Designing a minibinder against an Ancylobacter mangrovi tail assembly chaperone

A tyrosine stands out on one helix of the target, flanked by small alanines, with charged residues farther along in both directions. The target is a tail assembly chaperone from Ancylobacter mangrovi, possibly one domain of it, and the binder is a helical protein of 76 residues. All structures and binding changes here are computational predictions, not measurements.

Target sequence: MKLSRIRKGVRNVTEGGWVDRIPIDALEGVAFRVRGARNPDAIKLRADLIAALDEEQRTALPADTVEAIATEVMARAVLLDWNLTDEADALIPFTPEAALDLLTDPEIGETMREGVAYAAAVVAAQGRDALETDAKN

Starting binder: DDDDDDDDDDELDKLFEKALEAFMEDRPDTLLEIIEAVENLIKARYDNFDVYWLKIALRALFYNKKSRVLERVRSR

In silico complex, binder last:
Amino acid sequence: MKLSRIRKGVRNVTEGGWVDRIPIDALEGVAFRVRGARNPDAIKLRADLIAALDEEQRTALPADTVEAIATEVMARAVLLDWNLTDEADALIPFTPEAALDLLTDPEIGETMREGVAYAAAVVAAQGRDALETDAKN
Amino acid sequence: DDDDDDDDDDELDKLFEKALEAFMEDRPDTLLEIIEAVENLIKARYDNFDVYWLKIALRALFYNKKSRVLERVRSR
């Protein structure tokens, strides 16, 4: 295992990497730049959002609340960039606010969340595989 | 000994790695078995954020398989 491959895998988890070929037909051609879902900023943001809940929600963590918090973490701490274009084929600039709007959209939000979560899981798996391969050598 | 934090993270990562490997190798039956294993894990840990992330990441792989099934039915 080359050191450069190990460095790339670790860097992608913490600083982000591009993922394309997302296996959702509606996202054909879409690429996301993402960090792993358990990066330090995501962990802190999740903890802050949980701390802001009232005691009943914090204890029970209803499914809707889990989804809302996870979605905000996606937009603000996991998703970093994209190749999305508007109807004129112009690049839509990435911002966390634009990301949250798309990730919560009633029509496409579920598909977008699935794509981003897939991309983040790929980045995490690539980092894990690099570390495990080095340990075995 | 059980180490709650470490064991949980490793298990979820391993399940996703196995699912991704099955998807990359075009083995839909193996992918379905892993999805069923994740559904059982969700029942045990429903409100855990890491399980939520795993569930929605695996939906991407499941949707691709569902699309292929529908395509085969239509081509009959």

That tyrosine is the target's Y118. The binder meets the site with its first and third helices. Each trial makes replacements in the incumbent, the best design so far.

Trial 1. Relative to the starting design, F16I, W53N, A57V and N64M seem to disfavor complex formation. Originally the binder's F16 lies against target Y118, A121 and V122, while W53 reaches A37, M74, V78 and A117. The variant has no reliable docked structure. Shrinking two aromatics may cost hydrophobic contact, but no single replacement can be blamed.

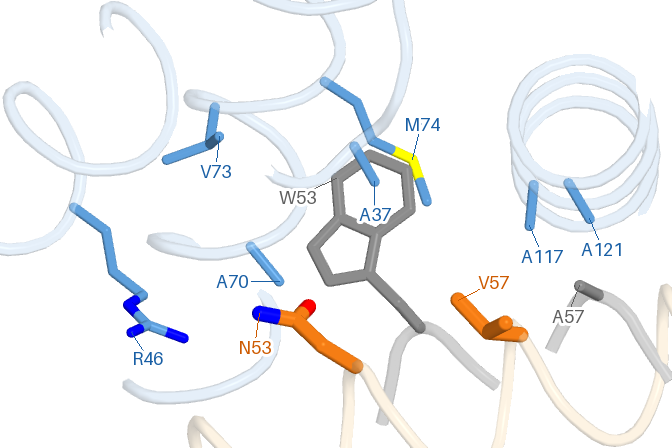
W53N and A57V near target A37, M74 and A117, with old side chains gray, new ones orange and target residues blue. The close-ups each come from a single predicted structure, whose polar contacts are dashed; the description keeps to bonds found in a majority of the models.

Trial 2. Introduce F23W, Y52V, A57D and R59E, and predicted binding declines. In the incumbent, binder Y52 covers target V66, E67 and A70, and R59 pairs with target E110 and E114. The variant cannot be placed with confidence. Plausibly, acids suit neither that acidic patch nor position 57, which faces the target's nonpolar A117.

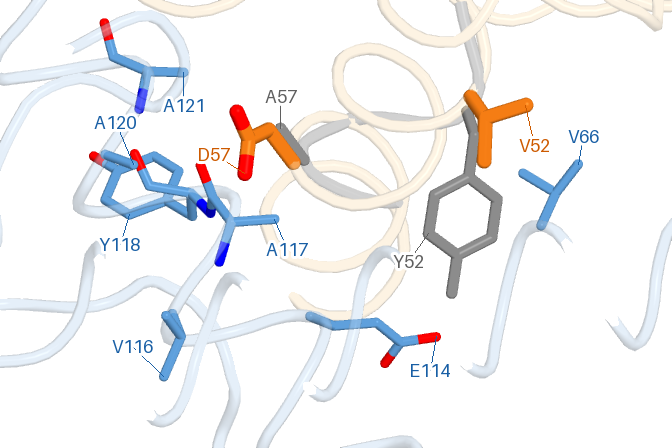
Y52V and A57D, with the variant laid onto the earlier pose, near target V66, E114 and A117.

Trial 3. Modelling E17M with W53G suggests poorer binding. Methionine cannot keep the salt bridge from binder E17 to target R128, and glycine removes the whole tryptophan side chain and tends to destabilize helices. Either could matter, but no dependable complex emerges to inspect.

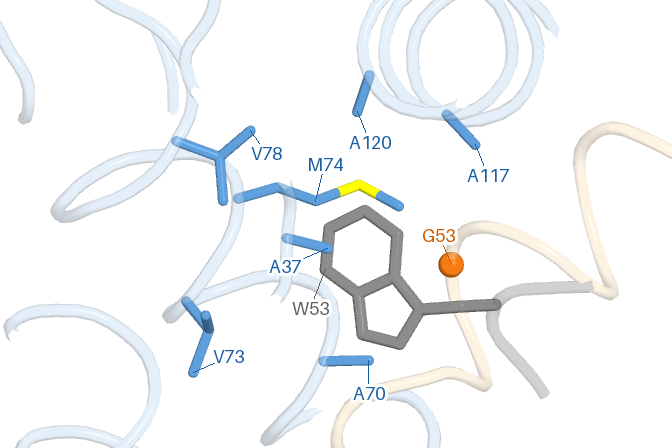
W53G near target A37, M74, V78 and A117.

Trial 4. Next come D13Q and Y52H, which are predicted to hurt binding. The first removes a negative charge beside target R128; the second puts a smaller, more polar ring where tyrosine covers target V66 and A70. The docking is again uncertain, and the starting design remains the incumbent.

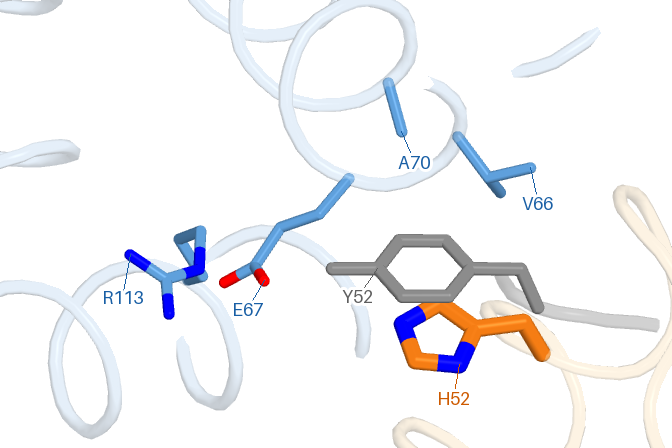
Y52H near target V66, E67 and A70.

Trial 5. Against the incumbent, E17D, Y46P, Y63K and S67E seem to favor complex formation strongly. Binder K63 forms a salt bridge with target E114, where tyrosine offered a hydrogen bond. The shorter D17 keeps the bridge to target R128 without crowding the like-charged D129. P46 only grazes the target, and E67 has no steady partner. Better charge matching may explain the gain, although binder D10 loses its salt bridge and Y52 its hydrogen bond. All four replacements carry forward.

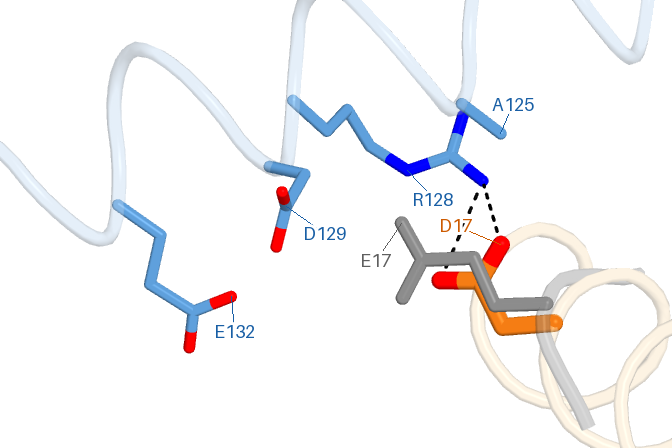
E17D near target A125, R128 and D129.

Trial 6. Introduce Y52R, A57K, L61A and N64P, and computed binding falls sharply. Long, charged side chains replace binder residues that rest on target V66, A70 and A117. Alanine shortens the leucine touching target Y118, and proline is likely to distort the third helix. No credible pose remains to separate these possible causes.

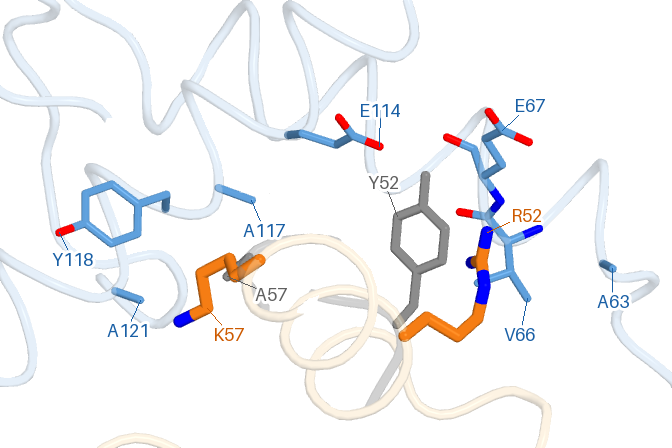
Y52R and A57K, with the variant laid onto the earlier pose, near target V66, E67 and A117.

Trial 7. The prediction for D9L, D47G, I56V and E71R is better binding. Binder V56 keeps isoleucine's contacts with target R113 and A117 and adds E114. L9 stays against target R38 without the salt bridge, G47 loosens a loop contact with target L61, and R71 has no steady partner. Elsewhere, binder L20 settles against target Y118, and Y52 and K63 gain hydrogen bonds, hinting at closer seating overall. This becomes the incumbent.

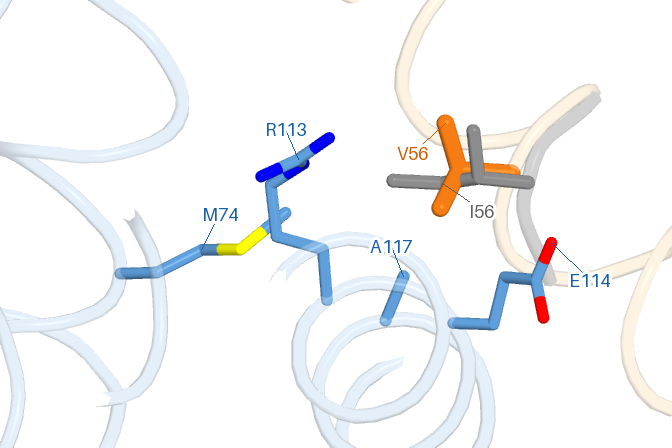
I56V near target R113, E114 and A117.

Trial 8. Together, R59E, A60E, L61A and N64S are expected to hurt binding. Both new glutamates sit near target E114, and E59 also approaches E110, so repulsion is a likely cause. Binder A61 still touches target Y118, but S64 gives up asparagine's hydrogen bond to the backbone of target P23. The L20 contact and both hydrogen bonds just gained also disappear.

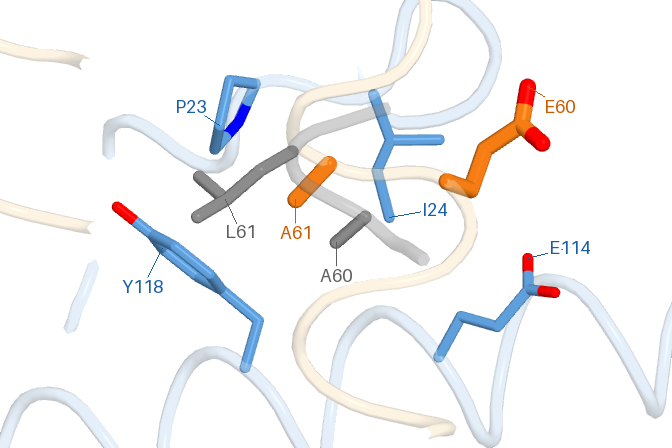
A60E and L61A near target P23, I24, E114 and Y118.

Trial 9. Relative to the incumbent, A57W with N64G seems to disfavor complex formation strongly. Binder W57 extends beyond target A117 to Y118 and A121, but F16 loses target Y118 and V122, and L9 loses R38. The bulky ring appears to displace the first helix, so a larger side chain can cost contacts elsewhere. G64 merely brushes target P23.

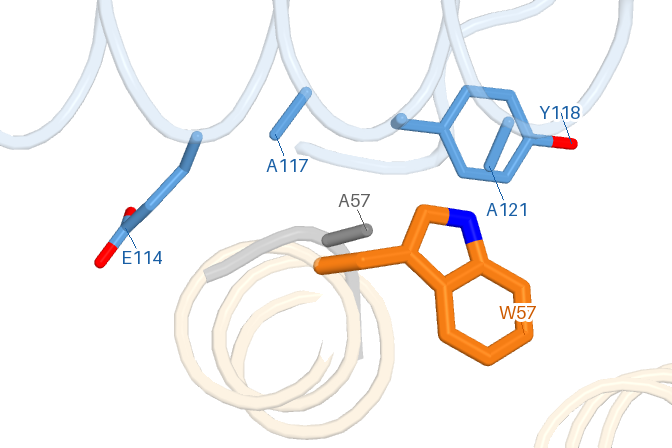
A57W near target A117, Y118 and A121.

Trial 10. Introduce W53L with N64G, and predicted binding improves. Leucine only lightly touches the pocket around target A37, M74 and A117 that tryptophan occupied. Binder G64 now makes a backbone-to-backbone hydrogen bond with target P23, and R59 bridges to E114, while Y52 and K63 lose hydrogen bonds. Less bulk may let the helix settle differently. Both replacements are kept, and glycine's presence here makes A57W the likelier culprit in trial 9.

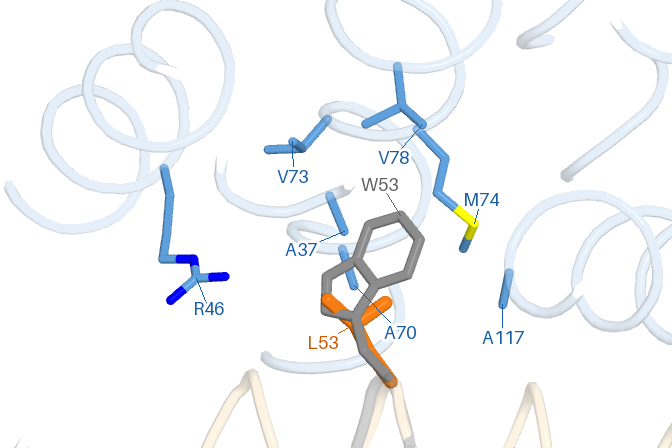
W53L near target A37, A70, M74 and A117.

Trial 11. Modelling D7V with L53E suggests essentially unchanged binding. Binder position 7 has no steady contact either way, and E53 just skims target A70 and A117. Tolerance of a charge suggests that position 53 contributes little in this pose. The incumbent stays.

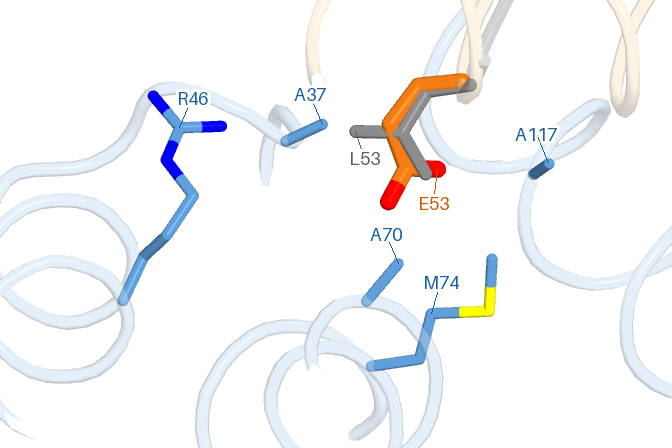
L53E near target R46, A70, M74 and A117.

Trial 12. The pair L9M and D17N is computed to hurt binding. Binder M9 loses leucine's contact with target R38. Neutral N17 trades the salt bridge to target R128 for a hydrogen bond to D129. These losses at two arginines apparently outweigh a firmer contact between binder L53 and target M74.

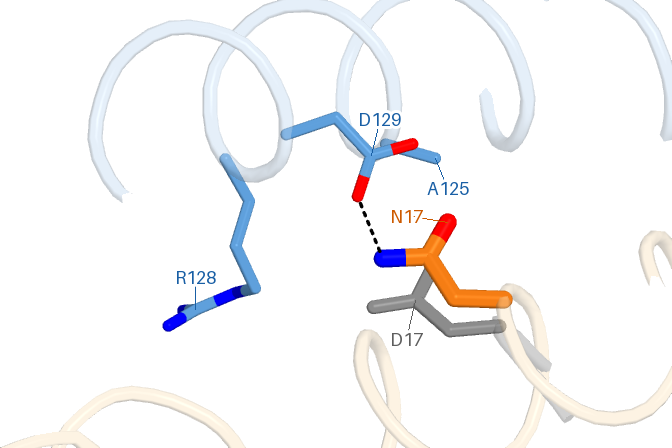
D17N near target A125, R128 and D129.

Trial 13. Against the incumbent, R45H and K65M seem to favor complex formation. Neither binder position touches the target steadily, before or after. L53 gains contact with target M74, but it also does so in trial 12, so the contacts leave this gain unexplained. Both replacements carry forward.

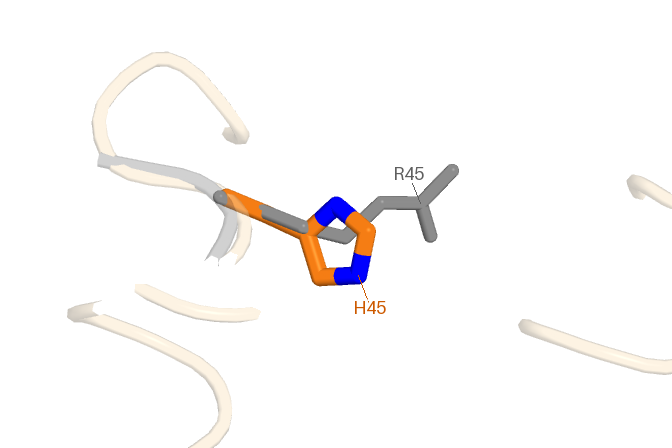
R45H, with no target residue close enough to be drawn.

Trial 14. Introduce N40S and V69I, and predicted binding is about the same. These conservative replacements, in the binder's second and third helices, neither make nor break a steady target contact. The incumbent is retained.

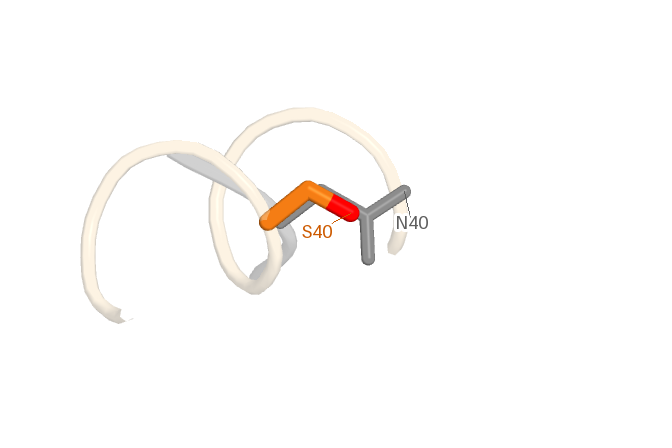
N40S, with no target residue near enough to appear.

Trial 15. Modelling F16H with V56I suggests much poorer binding. Binder F16 spans target Y118, A121, V122 and A125, whereas histidine reaches only A121. I56 drops the contact with target E114, and L20 leaves Y118. Since earlier incumbents carry I56, the polar ring on this hydrophobic patch is the stronger suspect, though it is not tested alone.

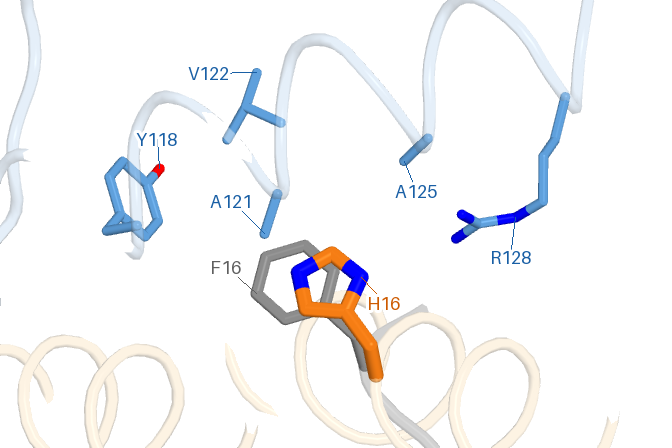
F16H near target Y118, A121, V122 and A125.

Trial 16. The set F16N, A57R, K63Q and E67S is predicted to hurt binding greatly. It removes the binder's aromatic ring from that same patch, puts a long cation opposite target A117, and neutralizes the lysine paired with target E114. It also shortens E67, which in the incumbent hydrogen-bonds to the backbone of target D25. With no trustworthy pose, each explanation remains an inference.

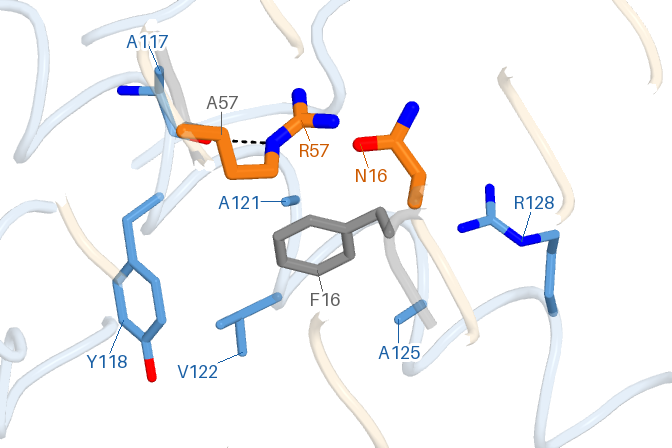
A57R and F16N near target A117, Y118, A121 and V122.

The best design is the one from trial 13. It has a confidently modelled interface and is predicted to bind far better than the start.

Final binder: DDDDDDDDLDELDKLFDKALEAFMEDRPDTLLEIIEAVENLIKAHPGNFDVYLLKVALRALFKGMKERVLRRVRSR

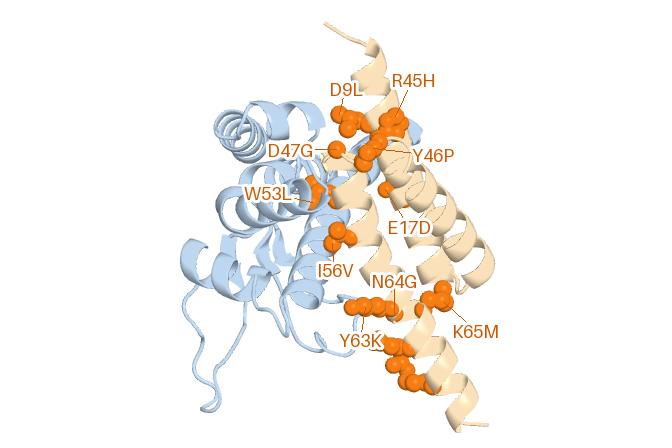
The final complex, with the target pale blue, the binder pale orange and side chains that differ from the start as orange spheres.

The predictions favor a hydrophobic center, with binder F16, L20, A60 and L61 around target Y118, and small V56 and A57 against A117. Binder F49 and Y52 cover a second patch around target V66 and A70. Every variant replacing F16, Y52 or A57 fares worse, though always with other changes present. Position 53 need not be aromatic, and glycine at 64 can hydrogen-bond to the backbone of target P23.

Around this center, the predictions favor complementary charges: binder D13 and D17 toward target R128, D13 also toward R38, D50 toward R46, R59 and K63 toward E114, and R71 toward D25. They argue against acids facing target E110 and E114, bulk or charge at binder position 57, and smaller or more polar substitutes for the rings at 16 and 52.